# Tuning a nanobody against a Pseudomonas response regulator

The target is a Pseudomonas response regulator containing CheY-like receiver, AAA-type ATPase and DNA-binding domains.

Target sequence (possibly a single domain): MDGATFKETDVLVKRRVMVVEDEPIIREFVCELLNAEGYEIEDYESADEAFGCLQDHADKIDLLITDIRMPGELDGADLTNLVLDHWPSIRVIVMSGHETPETAGIASRVAFLPKPWSIGQLIDSVYDVTSQPAVTH

Starting nanobody, numbered sequentially along the chain: QVQLQESGGGLVQAGGSLRLSCAASGSISSNNIMGWYRQAPGKEREFVAAIHSDGITAYADSVKGRFTISRDNAKNTVYLQMNSLKPEDTAVYYCAVALLRGENEDYWGQGTQVTVSS

Structure prediction before any mutation:
């Protein structure tokens, strides 16, 4: 709880990350890694499910991490573009094996993590995206 | 193509230990994630542990402190040391590898039975 050695504000400023990835071992590994780094995580195996959940609580999500190609009505490129249009305060990292933002039809200004990524690349991307200074004006 | 072969399963009393091994052969990228899932009868397959080729690990909460995942990159082999086994750990354990090149390149083993008697 509250105490001299444990600041409540440190707990209250944790970032919320939505991870969307259809491959279970990648999804679980990313989630556990980011949870260990102090992020609050929710995960989905499809863009369709993730989009549905965003309509309920997008204001609580700070960062979307999504793969591009996933089965379903929507893929990760579709999800990214919907998020950028509907909830522009959500930051986005897109993971891809073969594509660039241009070839995937994604608006500029998203972080792009090409496979094969290292752990350092993933963590650095999340840190860079979530550490941007606040705009006061 | 990638093939995975698990070994090391068996019957053990509660409180005991087992070590699972999984050897991968075929075209394996240098950056990959190897891991273990398990499935008990009538239940969904669940994550157990995973390890990236650079050595970083992840564990399900239910096994933290009891299980240790490790790998030998020269042999493309992943190991799961399971200590303090409980009857609830009874399941078929599946090895998996996700190649971090291209899209949707996950491969699964056929599974090895672990049975923990009370």
């Amino acid at each position: 709880m509250d105490g001299a050695t444990f600041k409540e504000t440190d707990v209250l400023v944790k970032r919320r990350v939505m991870v969307v990835e259809d491959e279970p071992i990648i999804r679980e590994f990313v989630c556990e890694l980011l949870n260990a780094e102090g992020y609050e995580i929710e995960d989905y195996e499809s863009a369709d499910e993730a989009f549905g959940c965003l309509q309920d609580h997008a204001d609580k999500i700070d960062l979307l991490i999504t793969d591009i190609r996933m089965p379903g009505e929507l893929d990760g490129a579709d999800l990214t573009n919907l998020v950028l249009d509907h909830w522009p305060s959500i930051r986005v990292i897109v993971m891809s094996g073969h594509e660039t933002p241009e070839t995937a039809g994604i608006a500029s200004r998203v972080a792009f993590l090409p496979k094969p990524w290292s752990i350092g690349q993933l963590i650095d991307s999340v840190y860079d995206v979530t550490s941007q200074p606040a705009v006061t004006h | 193509q990638v093939q995975l072969q698990e070994s090391g399963g068996g019957l053990v009393q509660a409180g005991g230990s087992l070590r699972l091994s999984c050897a991968a052969s075929g075209s394996i990228s240098s950056n990959n994630i190897m891991g273990w899932y398990r499935q008990a009868p009538g239940k969904e397959r669940e994550f157990v542990a995973a390890i990236h080729s650079d050595g970083i690990t992840a564990y399900a909460d239910s096994v933290k402190g009891r299980f240790t995942i490790s790998r030998d990159n020269a042999k493309n082999t992943v190991y799961l040391q399971m200590n303090s086994l409980k009857p609830e750990d009874t399941a078929v354990y599946y090895c998996a590898v996700a190649l971090l090149r291209g899209e949707n390149e996950d491969y699964w083993g056929q599974g090895t039975q672990v049975t923990v008697s009370s």

All structures here are computed, so every effect on binding is a prediction rather than a measurement.

## 1. What do D54S, R101M and E103A do?

Prediction: Binding is expected to be weaker than for the starting nanobody, which remains the current lead.

Binder Asp54 rests against target Ile119, a contact that serine does not hold. Binder Arg101 and Glu103 only graze the target, and their replacements do no more. Nearby, binder Leu100 loses target Pro116 and Trp117, so some of the cost may be indirect.

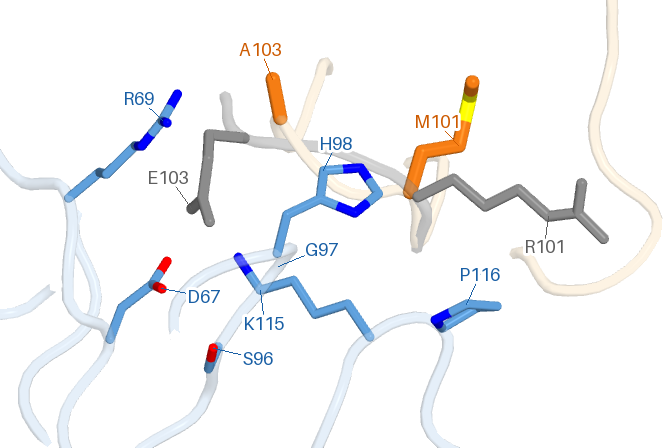
E103A and R101M near target Arg69, His98 and Lys115, with old side chains in gray, new ones in orange and target residues in blue. Throughout, dashed lines are the polar contacts of just the one model drawn; some don't hold up in repeat predictions, and the text doesn't count them.

## 2. How do N31R and D106E affect binding?

Prediction: The pair is predicted to boost binding, and this mutant becomes the current lead.

Binder Asn31 touches only target Pro116. The longer arginine lies along Pro116, Trp117 and Ser118, hydrogen bonding to the Pro116 backbone and to Gln121. Binder Glu106 still sits near the like-charged target Glu23, but also reaches Pro24 and Ile25 and bonds to the Ile25 backbone. Extra reach may help at either position.

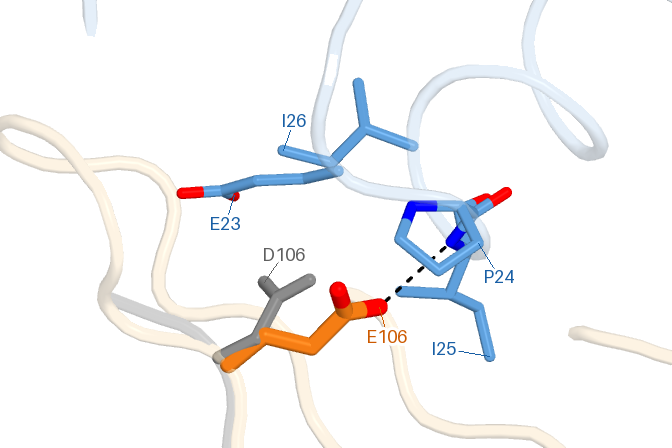
D106E beside target Glu23, Pro24, Ile25 and Ile26.

## 3. What happens with I33T and E106K?

Prediction: This is a large predicted loss.

In the current lead, Ile33 meets a hydrophobic patch of target Ile25, Ile26, Phe29 and Trp117. Threonine is smaller and more polar, while lysine at 106, though opposite in charge to target Glu23, cannot accept a backbone hydrogen bond as glutamate can. Either could matter, but the mutant cannot be placed reliably on the target.

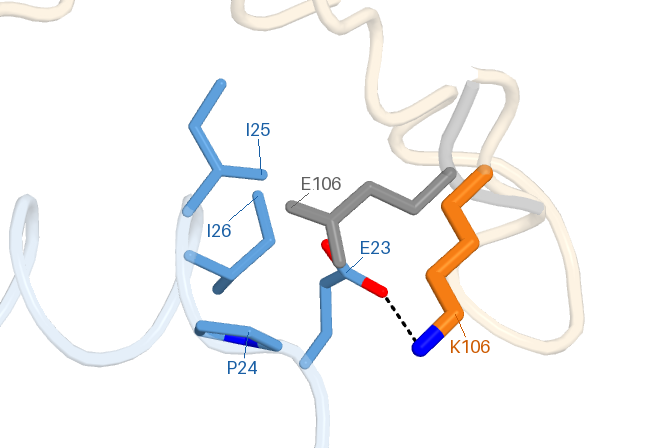
E106K with target Glu23, Pro24 and Ile25.

## 4. Where do G35P, A50T and I56T lead?

Prediction: The mutant scores far below the current lead.

Binder Pro35 and Thr50 press more closely on target Ile25 and Phe29, respectively, and Thr56 keeps the contact with Ile119. However, binder Tyr37 loses its packing against Pro24 and Ile25, and binder Ala58 leaves Phe29. Added bulk may be displacing neighbors that already fit.

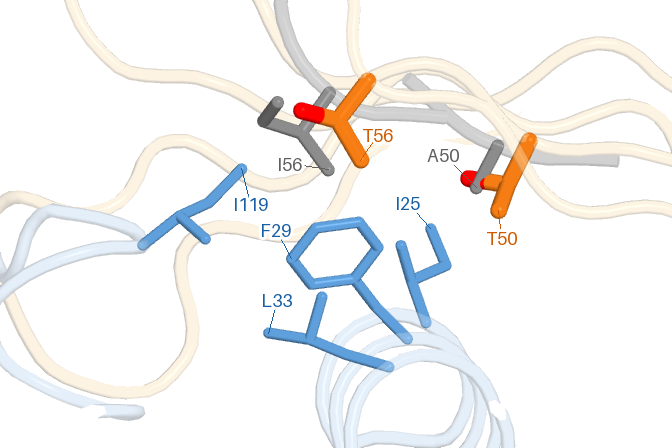
I56T and A50T among target Ile25, Phe29, Leu33 and Ile119.

## 5. What comes of Y59N and L100P?

Prediction: Together they are expected to hurt binding badly.

Binder Leu100 nestles against target Ile26, Pro116 and Trp117. Proline keeps Pro116 and adds Lys115, but gives up the other two. Binder position 59 only brushes target Glu32 either way, so the lost hydrophobic packing is the likelier cause.

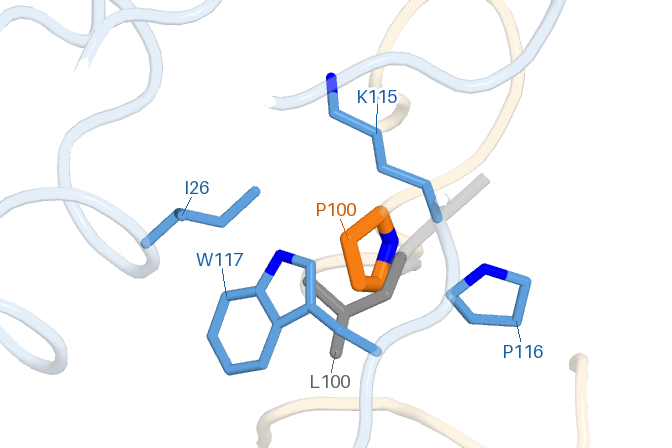
L100P with target Ile26, Lys115, Pro116 and Trp117.

## 6. How do A96P and E103F fare?

Prediction: Predicted binding is essentially unchanged, and neither mutation is kept.

Binder Pro96 touches target Ile25 as alanine does, and binder Phe103 takes over glutamate's contact with target Arg69. This suggests that position 103 does not need a negative charge.

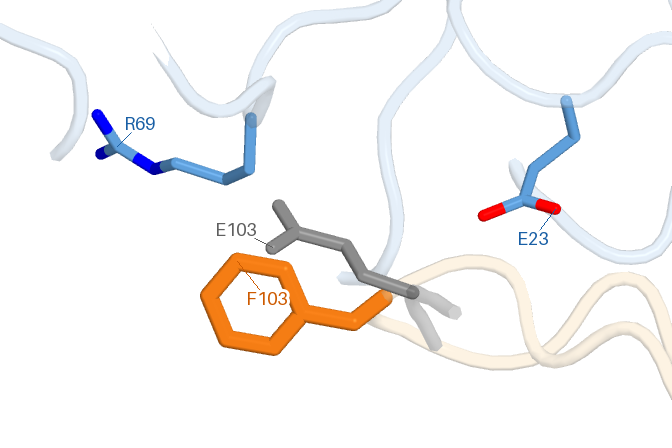
E103F near target Glu23 and Arg69.

## 7. What is the effect of A50R and E103D?

Prediction: Modeled binding is much weaker.

Binder Ala50 hardly reaches target Phe29, whereas arginine forms salt bridges with Glu28 and Glu32. Meanwhile, binder Tyr37 trades its hold on Pro24 for a hydrogen bond to Glu28, and binder Phe47 loses Glu28. The shorter Asp103 also slips off target Arg69. The new charge pairs apparently cannot repay the disturbed fit.

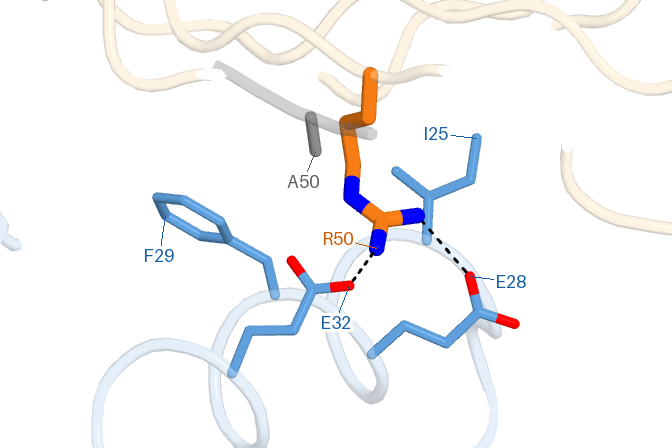
A50R with target Glu28, Phe29 and Glu32.

## 8. What about R31K, A96Y and E103Y?

Prediction: The trio is predicted to diminish binding sharply.

No dependable model of the complex emerges, so the new contacts are unknown. Lysine may fail to reproduce Arg31's hydrogen bonds to target Pro116 and Gln121, and tyrosine may be too large where Ala96 meets target Ile25. Binder position 103, beside target Arg69, has already tolerated an aromatic ring.

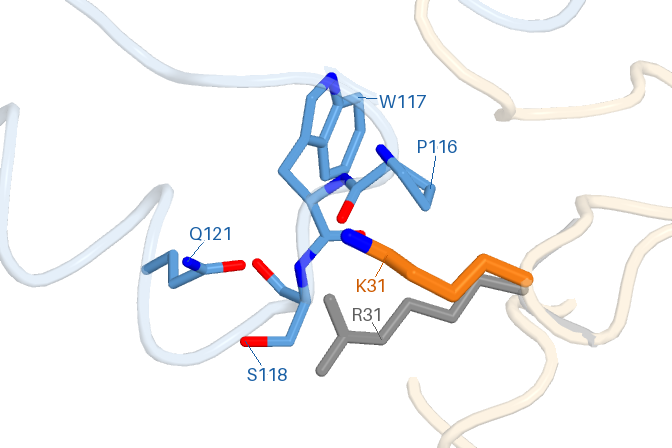
R31K laid onto the earlier design's pose, beside target Pro116, Trp117, Ser118 and Gln121.

## 9. What do M34L, Y59N and G102E change?

Prediction: The result is a predicted gain, and all three mutations join the current lead.

Binder Gly102 only skims target Lys115. Glutamate forms a salt bridge with target Arg69 and hydrogen bonds to the backbone of Gly97 and His98, which plausibly outweighs the nearby negative charge of Glu99. Binder Leu34 has no stable target contact, and Asn59 remains peripheral.

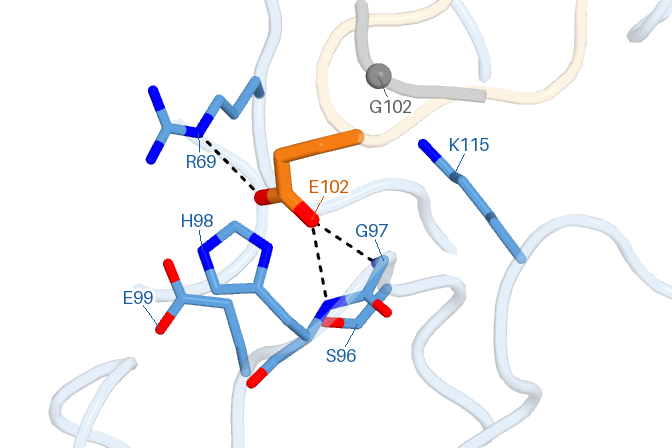
G102E among target Arg69, Gly97, His98 and Glu99.

## 10. How do R31N, R101L and E102G compare?

Prediction: This mutant scores far below the current lead.

Binder Asn31 retains only a contact with target Pro116, and Gly102 gives up glutamate's salt bridge and hydrogen bonds. With Leu101, the binder's backbone bond to target Lys115 also disappears. Several anchors go at once, so this mutant alone cannot apportion the loss.

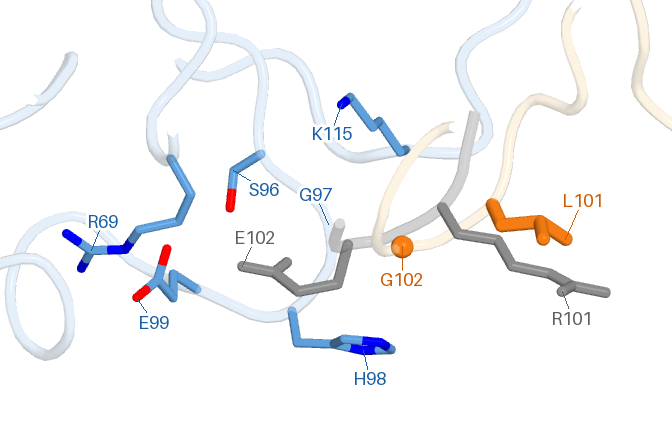
E102G and R101L near target Arg69, Gly97, His98 and Lys115.

## 11. What follows from R31P and E103R?

Prediction: Expected binding is far weaker.

Binder Pro31 touches target Pro116 but cannot donate arginine's hydrogen bonds. Binder His52 and Asp54 also lose packing around target Trp117 and Ser118. At binder position 103, a faint contact with target Arg69 vanishes, and repulsion between the two arginines might add to the cost.

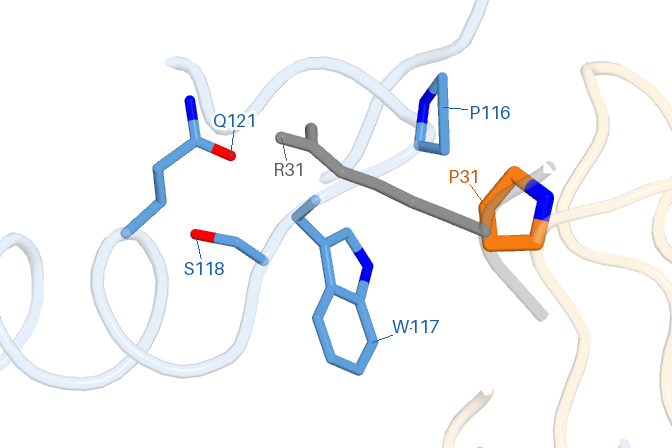
R31P with target Pro116, Trp117, Ser118 and Gln121.

## 12. How does binding respond to R31N, N59Y and R101L?

Prediction: These mutations are expected to hurt.

Binder Asn31 bonds to the target Trp117 backbone in place of arginine's wider network, while binder His52 loses Trp117 and Ser118. Leu101 again lacks the backbone bond to target Lys115. Tyr59, like asparagine, scarcely reaches target Glu32, making it the least likely contributor.

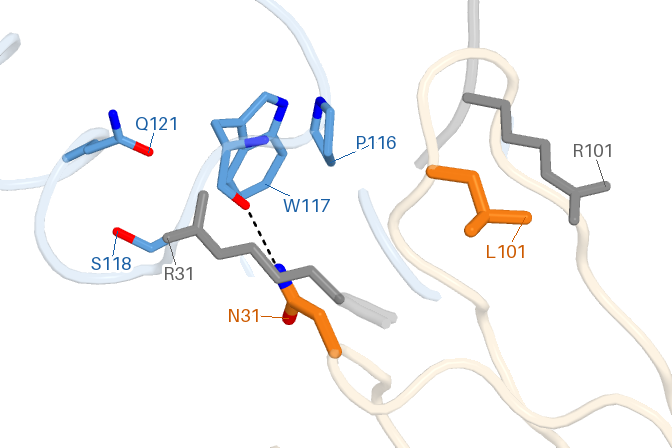
R31N and R101L, shown with target Pro116, Trp117 and Gln121.

## 13. What do I33L and E106L bring?

Prediction: They bring a predicted loss.

Binder Leu33 keeps target Ile25 and Phe29 and adds Ile26. Leu106 removes the charge conflict with target Glu23, but forfeits hydrogen bonds to the Ile25 and Ile26 backbone, and binder Ala96 and Trp108 lose Ile25. Those losses seem to outweigh the additions, including a salt bridge from binder Lys64 to target Glu32.

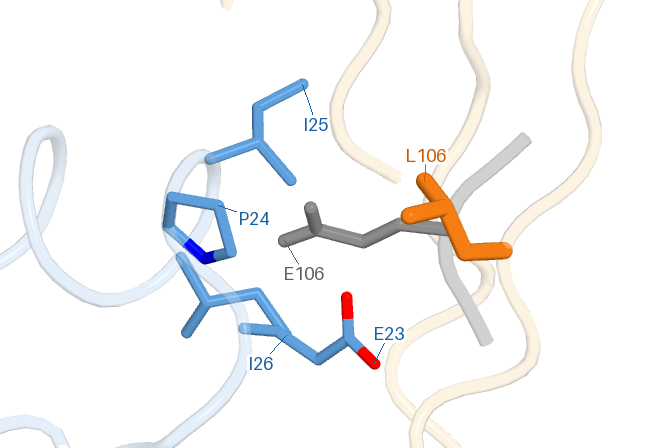
E106L beside target Glu23, Pro24, Ile25 and Ile26.

## 14. What do R31N and R101L do as a pair?

Prediction: Predicted binding is weaker.

Binder Asn31 reaches target Pro116 and Trp117 but misses Ser118 and Gln121, and Leu101 loses the bond to target Lys115. Mutant 12 fares similarly, suggesting that position 59 matters little. Mutant 10 differs only by E102G and suffers a larger loss, which supports a contribution from Glu102 itself.

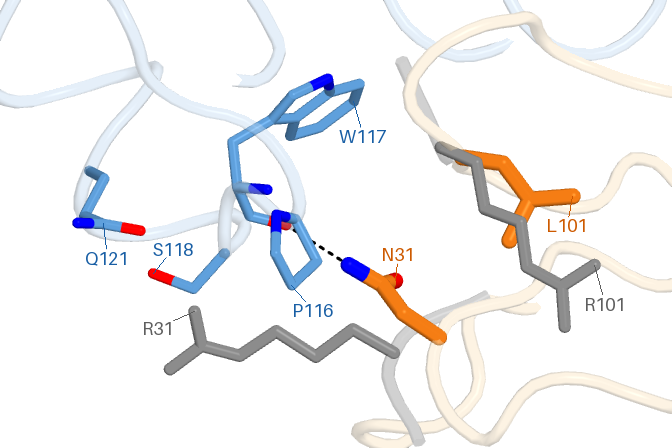
R31N and R101L, with target Pro116, Trp117, Ser118 and Gln121.

## 15. How do I33T, D54R and E102L play out?

Prediction: The combination is predicted to diminish binding greatly.

In the current lead, Ile33 touches target Ile25 and Phe29, Asp54 bonds to the target Ile119 backbone, and Glu102 pairs with target Arg69. Each replacement changes the chemistry behind those contacts, but the mutant's placement is too uncertain to show which matters most.

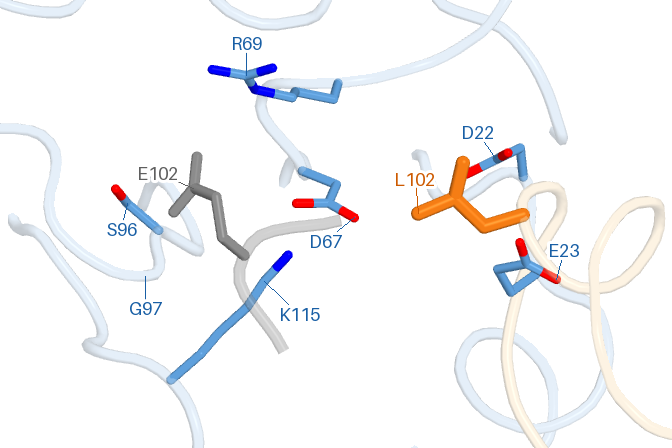
E102L laid onto the earlier design's pose, near target Arg69, Gly97 and Lys115.

## What this target wants from a binder

The best design is mutant 9, carrying N31R, M34L, Y59N, G102E and D106E. Its predicted binding is far stronger than the starting nanobody's, with moderate confidence in the modeled interface.

Final sequence: QVQLQESGGGLVQAGGSLRLSCAASGSISSRNILGWYRQAPGKEREFVAAIHSDGITANADSVKGRFTISRDNAKNTVYLQMNSLKPEDTAVYYCAVALLREENEEYWGQGTQVTVSS

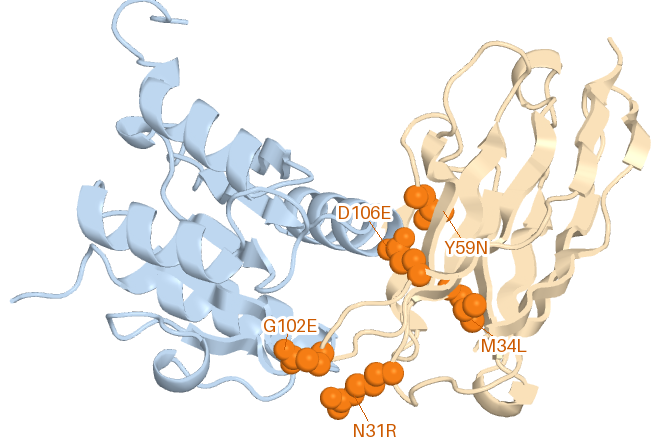
The whole final complex, with the target in pale blue, the binder in pale orange and side chains that differ from the start as orange spheres.

The predictions favor a hydrophobic center, where binder Ile33, Tyr37, Ala98 and Leu100 cover target Pro24, Ile25, Ile26, Phe29, Pro116 and Trp117. Around it, they favor long polar side chains that reach the target's backbone: Arg31 to Pro116, Glu106 to Ile25 and Ile26, and Glu102 to Gly97 and His98, with its salt bridge to Arg69. Binder His52 and Asp54 add bonds to the backbone of target Trp117 and Ile119, and the Arg101 backbone holds target Lys115. Because mutations come in groups, most individual roles remain inferences, with Glu102 the best supported.

Binder positions 59 and 103 look more forgiving. Elsewhere, the predictions argue against adding bulk at Gly35 or Ala50, thinning the hydrophobic side chains at 33 or 100, and trading backbone hydrogen bonds or existing packing for a seemingly better charge match.